Engineer: The target is a YdhG-like domain-containing protein from Bacteroidota, possibly a single domain of it. The site spans several strands and loops, and the binder is a nanobody.

Target sequence: MKKPADTNIYIASFPDDIRIMLEELRHTIIQAAPHATEIISYGMPAYKQHGVLVYFAAQSKHIGFYPGAKAIEVFANELTPYDTSKGTIRFCIDAPLPLELVTRITQFRVKDDQALFELKKAKKSKK

Starting nanobody: EVQLVESGGGLVQAGGSLRLSCVASGIISDLDFMAWYRQPPGNERDWVATIIDELTLYADSVKGRFTVSRDNAKNTLYLQMNSLEPEDTATYYCWDPWDQIWGQGTLVTVSS

The predicted pose of the binder on its target:
């Protein structure tokens, strides 16, 4: 796939049913992380504050949501219905997205990103 | 301990092909999100390709010429590079975004 210039172009490249799901996911992430910048990273939509919070991409048979390993660990009990791997949650395209869970995972990543930033800043300040 | 070791680099004439390998050791489950970068001499590292789940994504400069793939049984990521150009000369690195680990790199030199 050619690297899209922005998320609008990325989403527009998919069939209508997939586009609707991707826009739901996009809106949910934006609402959960209102200060994040929407970018294309690794060729897919990503949401960045100090570092990247989450990515997403449409796969052949699922929607991938990529909040990273710590989020998968923290939300493990709620993620048991879903196929997951190290930093990946896979949502079936024939089922509704768990938008409330996406919200909470994204909000977690906002807090974790800020905490990591403060930790790095404290180490640099050392004294 | 997670380690990434690239191999397959070398000297090749323009128009030629090379296949790079990146062998993962330690606990890297399923290689589900991996990337290739390259660093041309005297320049910064540039993104080349990503594999995430079943999806492969490429920088515009390499699309149609390079193919990323993986073999989970061998814990190995591949980069097939075809129609090589002198501008492809670089040290090539595999990158694990989740563990934030680089390989040591493998040098590719494309002569005109």
């Amino acid at each position: 796939m050619k690297k899209p210039a922005d998320t609008n172009i990325y989403i527009a490249s998919f069939p209508d049913d997939i586009r609707i799901m991707l826009e739901e996911l996009r809106h949910t992430i934006i609402q959960a992380a209102p200060h994040a910048t929407e970018i294309i990273s690794y060729g897919m939509p990503a949401y960045k504050q100090h570092g990247v919070l989450v990515y997403f991409a449409a796969q052949s048979k699922h929607i991938g949501f990529y909040p990273g390993a710590k989020a998968i660990e923290v939300f493990a009990n709620e993620l048991t219905p879903y196929d997951t791997s190290k930093g990946t949650i896979r949502f079936c395209i024939d089922a509704p997205l768990p938008l409330e869970l996406v919200t909470r995972i994204t909000q977690f990543r906002v807090k974790d990103d800020q905490a990591l930033f403060e930790l790095k800043k404290a180490k640099k300040s050392k004294k | 301990e997670v380690q990434l070791v690239e191999s397959g680099g070398g000297l090749v004439q323009a128009g030629g092909s090379l296949r790079l390998s990146c062998v993962a050791s330690g606990i890297i489950s399923d290689l589900d999100f991996m990337a290739w970068y390259r660093q041309p001499p005297g320049n910064e590292r540039d993104w080349v390709a990503t594999i995430i789940d079943e999806l492969t994504l490429y920088a515009d400069s390499v699309k149609g010429r390079f193919t990323v793939s993986r073999d989970n049984a061998k814990n190995t990521l591949y980069l097939q590079m075809n129609s090589l150009e002198p501008e492809d000369t670089a040290t090539y690195y595999c990158w694990d975004p989740w563990d934030q680990i680089w390989g040591q790199g493998t040098l590719v030199t494309v002569s005109s």

Analyst: All structures and binding effects here are computed estimates, untested by experiment. Numbering is sequential along each chain, with no antibody scheme. Initially, binder F33, A35, Y37, W47, T50, W95 and P97 surround target Y42, while binder D53 and D99 form salt bridges with target R90 and K86, respectively.

Engineer: In which direction does A35→P in CDR1 shift affinity?

Analyst: Neither; predicted affinity is about the same. Proline rests against target Y42 as alanine does, so there seems to be room for its ring but no benefit. The starting design remains the current lead.

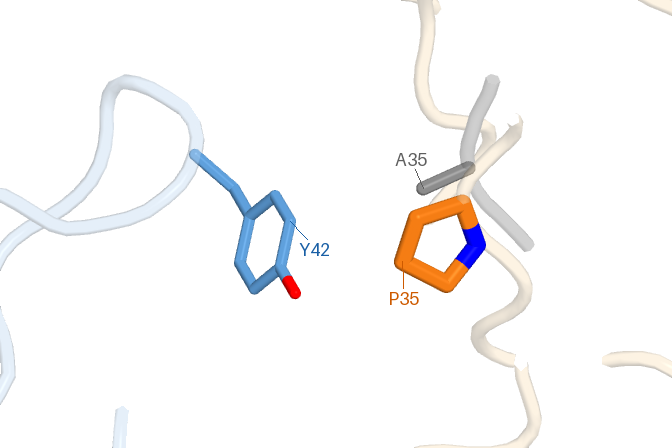
A35→P beside target Y42, with the old side chain gray, the new one orange and the target blue. Throughout, dashed lines are the polar contacts of just the one model drawn; some don't hold up in repeat predictions, and the text doesn't count them.

Engineer: Would D32→L in CDR1, with T50→E and L55→Y in CDR2, disrupt binding?

Analyst: Yes, severely, by prediction. In the current lead, D32 hydrogen-bonds to target S85 and T88, T50 touches target Y42, and the L55 backbone bonds to target Q59. The variant cannot be placed reliably and is dropped. Lost polar bonds or a buried charge could be responsible, but the trial cannot separate them.

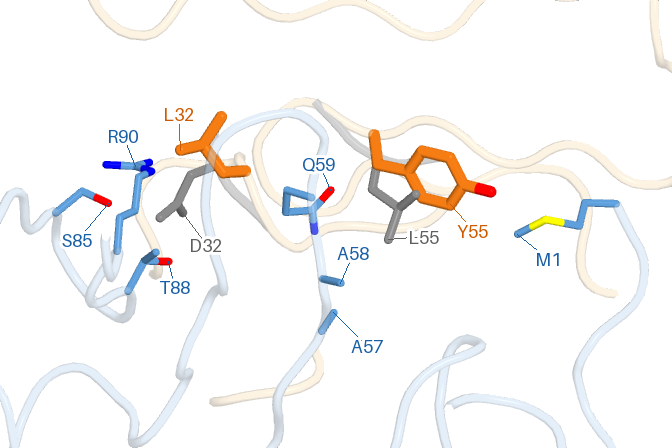
L55→Y and D32→L, with target residues including Q59, S85, T88 and R90.

Engineer: How does the S29→Q substitution in CDR1 alter the interaction?

Analyst: The modelled interaction is essentially unaltered. Serine only grazes target K86, and glutamine finds no lasting partner, suggesting that this side chain contributes little. Serine stays.

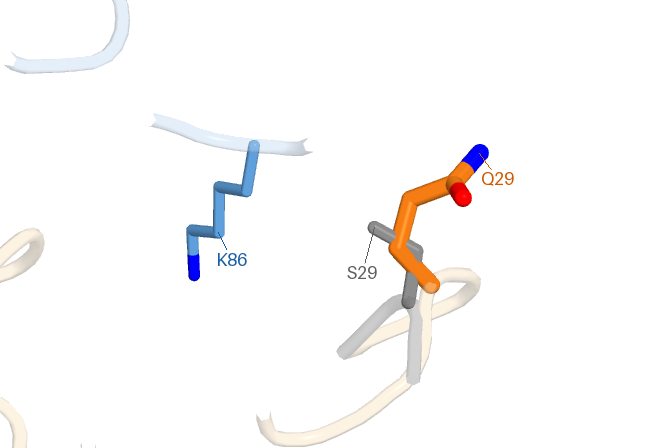
S29→Q with target K86.

Engineer: Is combining D30→S in CDR1 with I52→P and L57→N in CDR2 favourable?

Analyst: Yes, it is predicted to be favourable, and becomes the current lead. Position 30 remains marginal. Proline keeps isoleucine's packing against target M44 and Y66, though the backbone bond to target Q59 goes. Asparagine gives up leucine's contact with target M1, stays against target G43, and adds a hydrogen bond to the target Y42 backbone. Binder F33 and D53 also gain contact with target Y66. A stiffer loop and the new amide bond may both help, but no substitution earns sole credit.

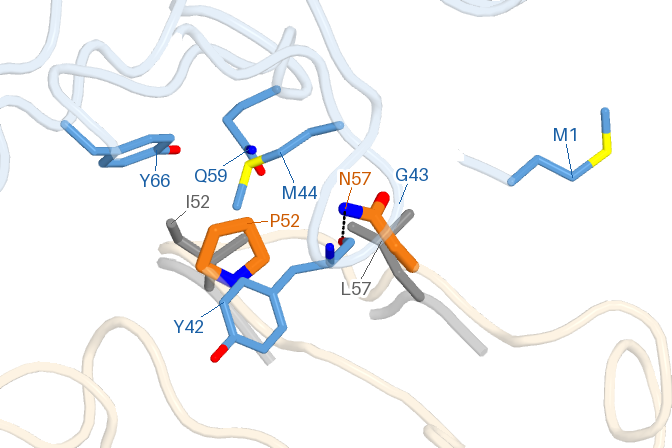
I52→P and L57→N, with target residues including Y42, G43, M44 and Y66.

Engineer: Does L55→G weaken or strengthen the association?

Analyst: It greatly weakens the predicted association. Glycine preserves the backbone hydrogen bond to target Q59 but loses leucine's packing against that residue. It may also loosen CDR2, since glycine allows many more backbone conformations. Leucine stays.

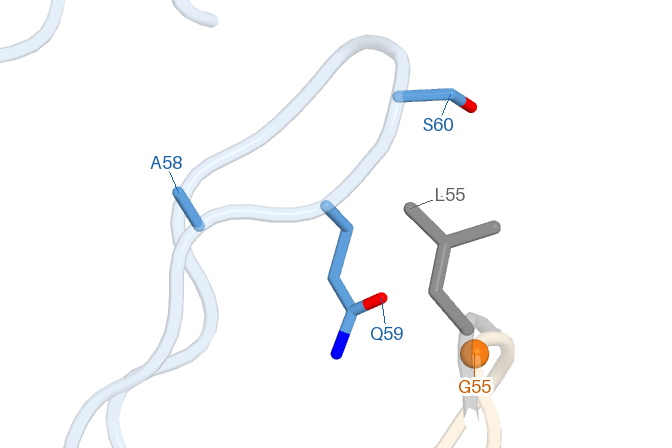
L55→G with target A58, Q59 and S60.

Engineer: How do S30→D, D32→E and L55→V together alter recognition of the target?

Analyst: Predicted recognition worsens. Position 30 still only brushes the target. The longer acid at 32 hydrogen-bonds to target S85 and T88 but lacks aspartate's salt bridge to target R90. Valine touches target Q59 without leucine's backbone bond. Either loss could matter, and the current lead stands.

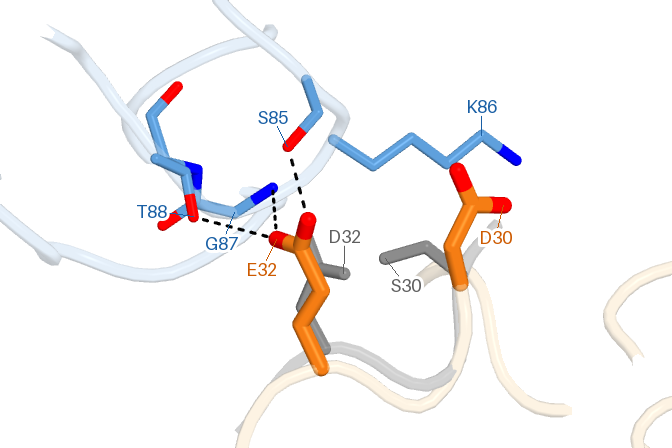
D32→E and S30→D with target S85, K86, G87 and T88, the old binder overlaid on the new pose.

Engineer: Which way does F33→L in CDR1 move affinity?

Analyst: Downward; predicted affinity drops sharply. Phenylalanine reaches target Y42, M44, Y55 and Y66, whereas leucine misses Y42. The salt bridges from binder D32 and D99 disappear too. The broad aromatic ring seems to span this patch better than a branched side chain, and it is retained.

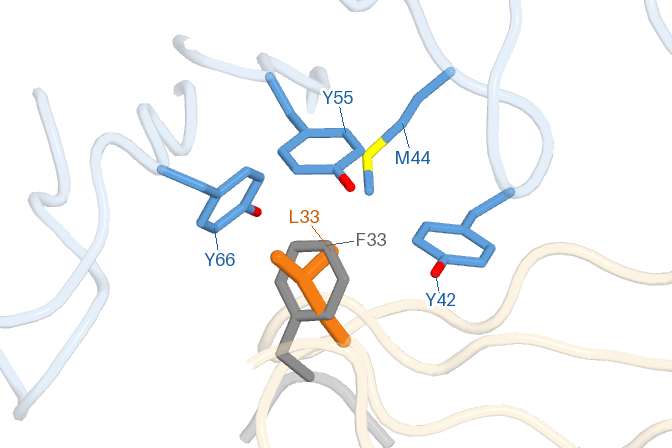
F33→L among target Y42, M44, Y55 and Y66.

Engineer: Would D32→N, T50→S and E54→Y together disrupt binding?

Analyst: Yes, modelled binding is badly disrupted. Neutral asparagine keeps the bond to target S85 but forfeits the salt bridge to target R90. Serine still touches target Y42 and adds a bond to its backbone. In CDR2, tyrosine trades glutamate's hydrogen bonds with target Q59 and S60 for packing against target H62. Removing the acids plausibly outweighs the gains, and none of these is kept.

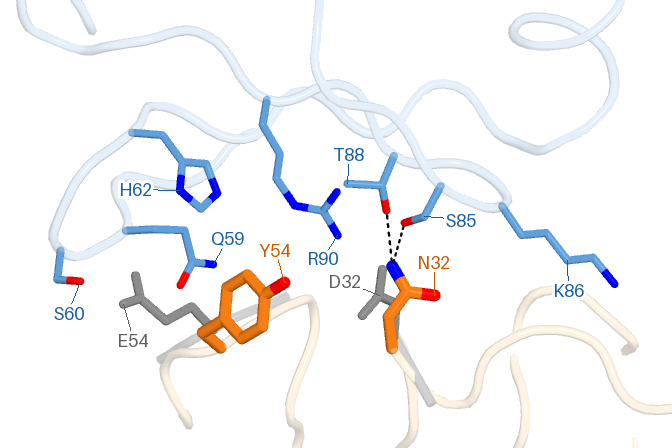
E54→Y and D32→N, with target residues including Q59, S60, H62, S85 and R90.

Engineer: What does I28→G in CDR1 do to the interaction?

Analyst: It enhances the predicted interaction. Isoleucine has no consistent target contact, while glycine's backbone hydrogen-bonds to target K86, and binder S30 settles against the same lysine. Glycine may let the loop bend into a closer fit. This becomes the current lead.

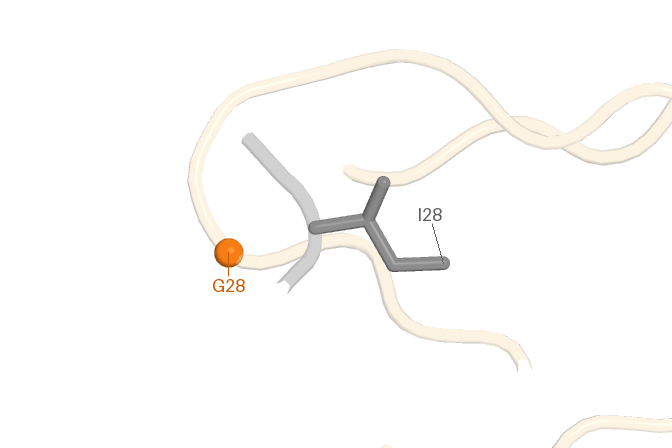
I28→G, the old binder overlaid on the new pose, with no target residue near enough to draw.

Engineer: Is N57→T a favourable change?

Analyst: No, the prediction is unfavourable. Like asparagine, threonine bonds to the target Y42 backbone and touches target G43, so the local contacts do not explain it. Elsewhere, binder D53 loses packing with target H62, and binder D60 loses its bond to the target K3 backbone, perhaps reflecting a subtly different fit. Asparagine stays.

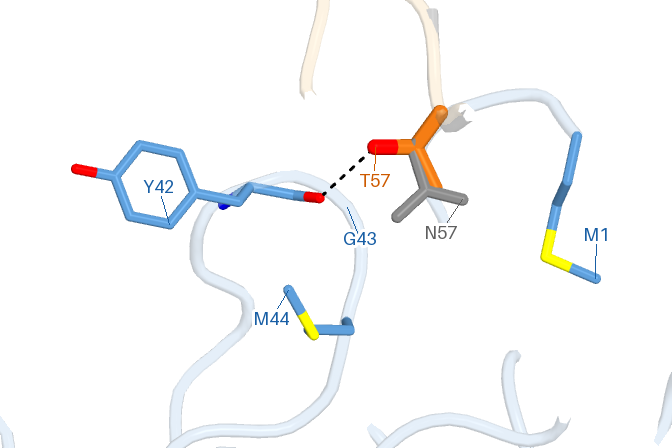
N57→T with target M1, Y42, G43 and M44.

Engineer: Does the variant with G28→R, D53→N and, in CDR3, D99→G weaken or strengthen the association?

Analyst: It weakens it greatly in the model. Arginine loses glycine's bond to target K86 and sits near the similarly charged target K70. Asparagine holds none of aspartate's contacts with target Q59, H62, Y66 and R90. Position 99 exchanges its salt bridge to target K86 for a backbone bond to target K120. The binder shifts, and its Y37 and W47 leave target Y42. A poorer charge match is a likely cause, and the variant is discarded.

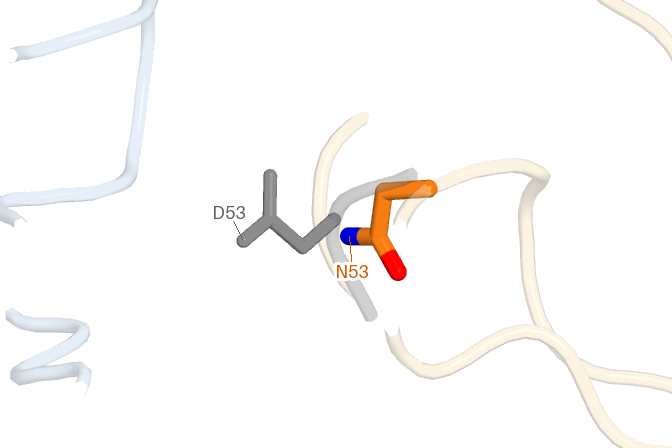
D53→N, the old binder overlaid on the new pose, with no target residue within drawing range.

Engineer: How does N57→Q alter recognition?

Analyst: Computed recognition becomes far worse. Glutamine lies against target Y42 and G43 but loses the bond to the Y42 backbone, and binder D53 again loses packing with target H62. The extra methylene probably puts the amide out of position. Since threonine keeps that bond and still falls short, shape seems to matter as well. The current lead holds.

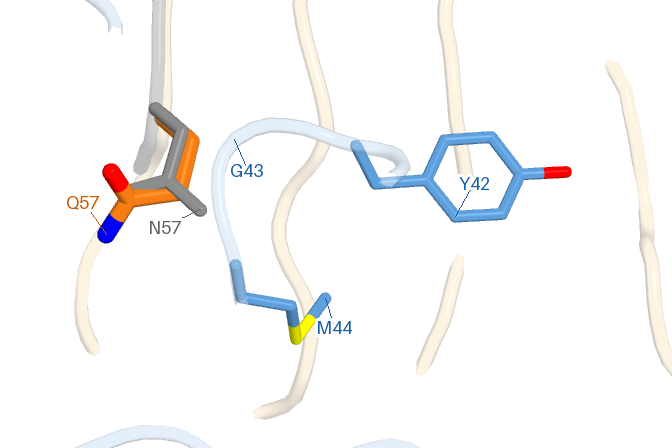
N57→Q with target Y42, G43 and M44.

Engineer: In which direction does P97→V in CDR3 shift affinity?

Analyst: Upward; affinity is expected to rise. Both residues lie against target Y42, and the contact changes appear in CDR1. Binder D32 gains packing with target K86 and hydrogen bonds to target T88 and the target G87 backbone, while binder S30 loses its packing with that lysine. Releasing proline's constraint may let the loops seat better. This variant becomes the current lead.

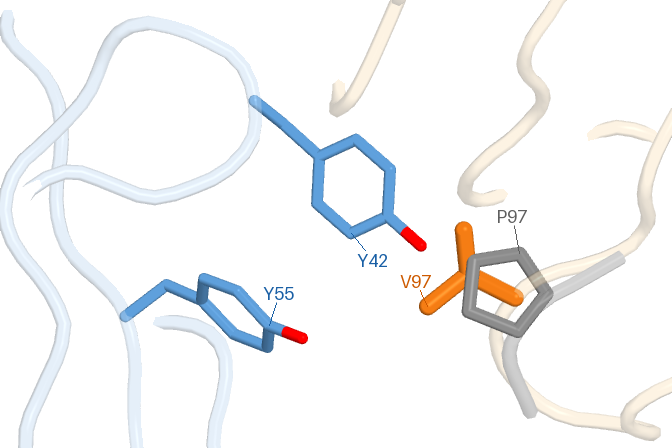
P97→V with target Y42 and Y55.

Engineer: Would L55→V alone disrupt binding?

Analyst: Yes, predicted binding is weaker. Valine retains both the backbone bond and the packing with target Q59. However, binder E54 loses its own backbone bond to that residue, and binder F33 and P52 lose contact with target Y66. Branching close to the backbone may distort CDR2, so leucine stays.

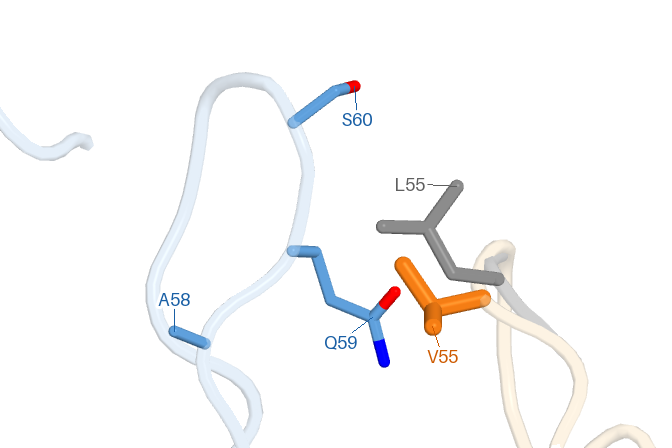
L55→V with target A58, Q59 and S60.

Engineer: How do D53→H, N57→K and D99→R together alter the interaction?

Analyst: The predicted interaction is greatly diminished. The substitutions remove the acids paired with target R90 and K86, along with the amide bonded to the target Y42 backbone. No dependable arrangement emerges, so the new contacts are unknown. Added positive charge plausibly suits this basic site poorly, and the variant is set aside.

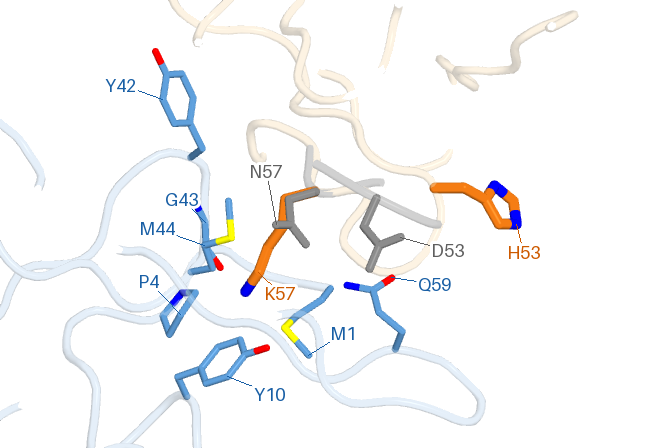
D53→H and N57→K overlaid on the earlier design's pose, with target residues including Y42, G43, M44 and Q59.

Engineer: Is F33→H favourable?

Analyst: No, it is predicted to be strongly unfavourable. Phenylalanine nestles among target Y42, M44, Y55 and Y66, while the histidine variant has no trustworthy placement. Histidine is aromatic but smaller and more polar. Together with the leucine trial, this suggests the position needs both breadth and hydrophobicity. Phenylalanine stays.

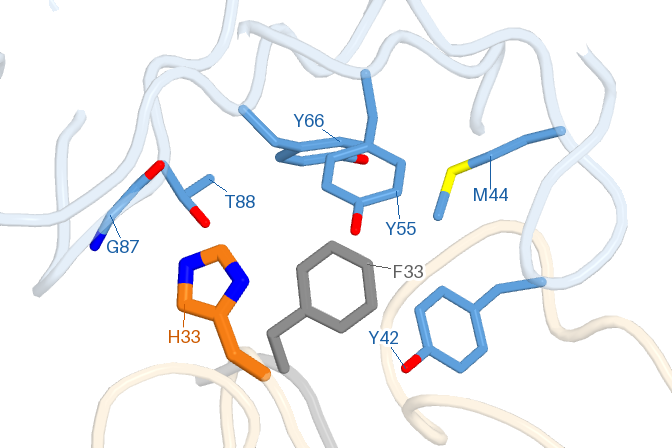
F33→H overlaid on the earlier design's pose, with target residues including Y42, M44, Y55 and Y66.

Engineer: Which design is best overall?

Analyst: The one carrying I28→G, D30→S, I52→P, L57→N and P97→V. It is predicted to bind far better than the start, with a confidently modelled interface.

Final sequence: EVQLVESGGGLVQAGGSLRLSCVASGIGSSLDFMAWYRQPPGNERDWVATIPDELTNYADSVKGRFTVSRDNAKNTLYLQMNSLEPEDTATYYCWDVWDQIWGQGTLVTVSS

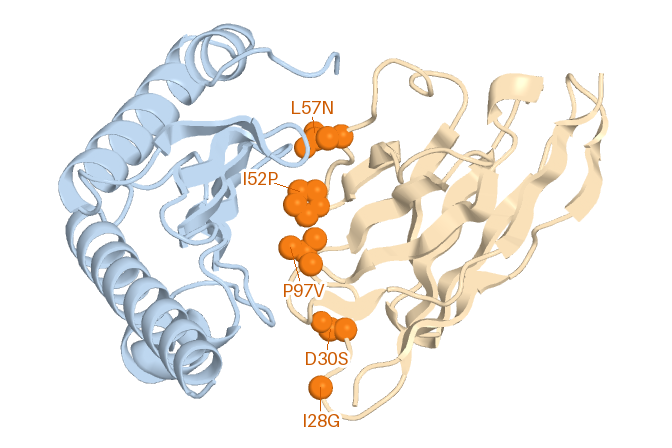
The final complex, target pale blue and binder pale orange, with side chains that differ from the start as orange spheres.

Engineer: What does this target want from a binder?

Analyst: The predictions favour a largely hydrophobic enclosure for target Y42, formed by binder F33, Y37, W47, T50 and V97, with a hydrogen bond from binder W95. Binder F33 and W98 also cover target Y55 and Y66.

Around that core, they favour acids: binder D53 and D99 opposite target R90 and K86, and binder D32 and E54 hydrogen-bonding to nearby loops, although these were only changed in combinations. Single substitutions support glycine at binder position 28, phenylalanine at 33, leucine at 55, asparagine at 57 and valine at 97.

They disfavour a smaller or more polar side chain at 33, glycine or valine at 55, threonine or glutamine at 57, and combinations that strip away the interface acids or add positive charge.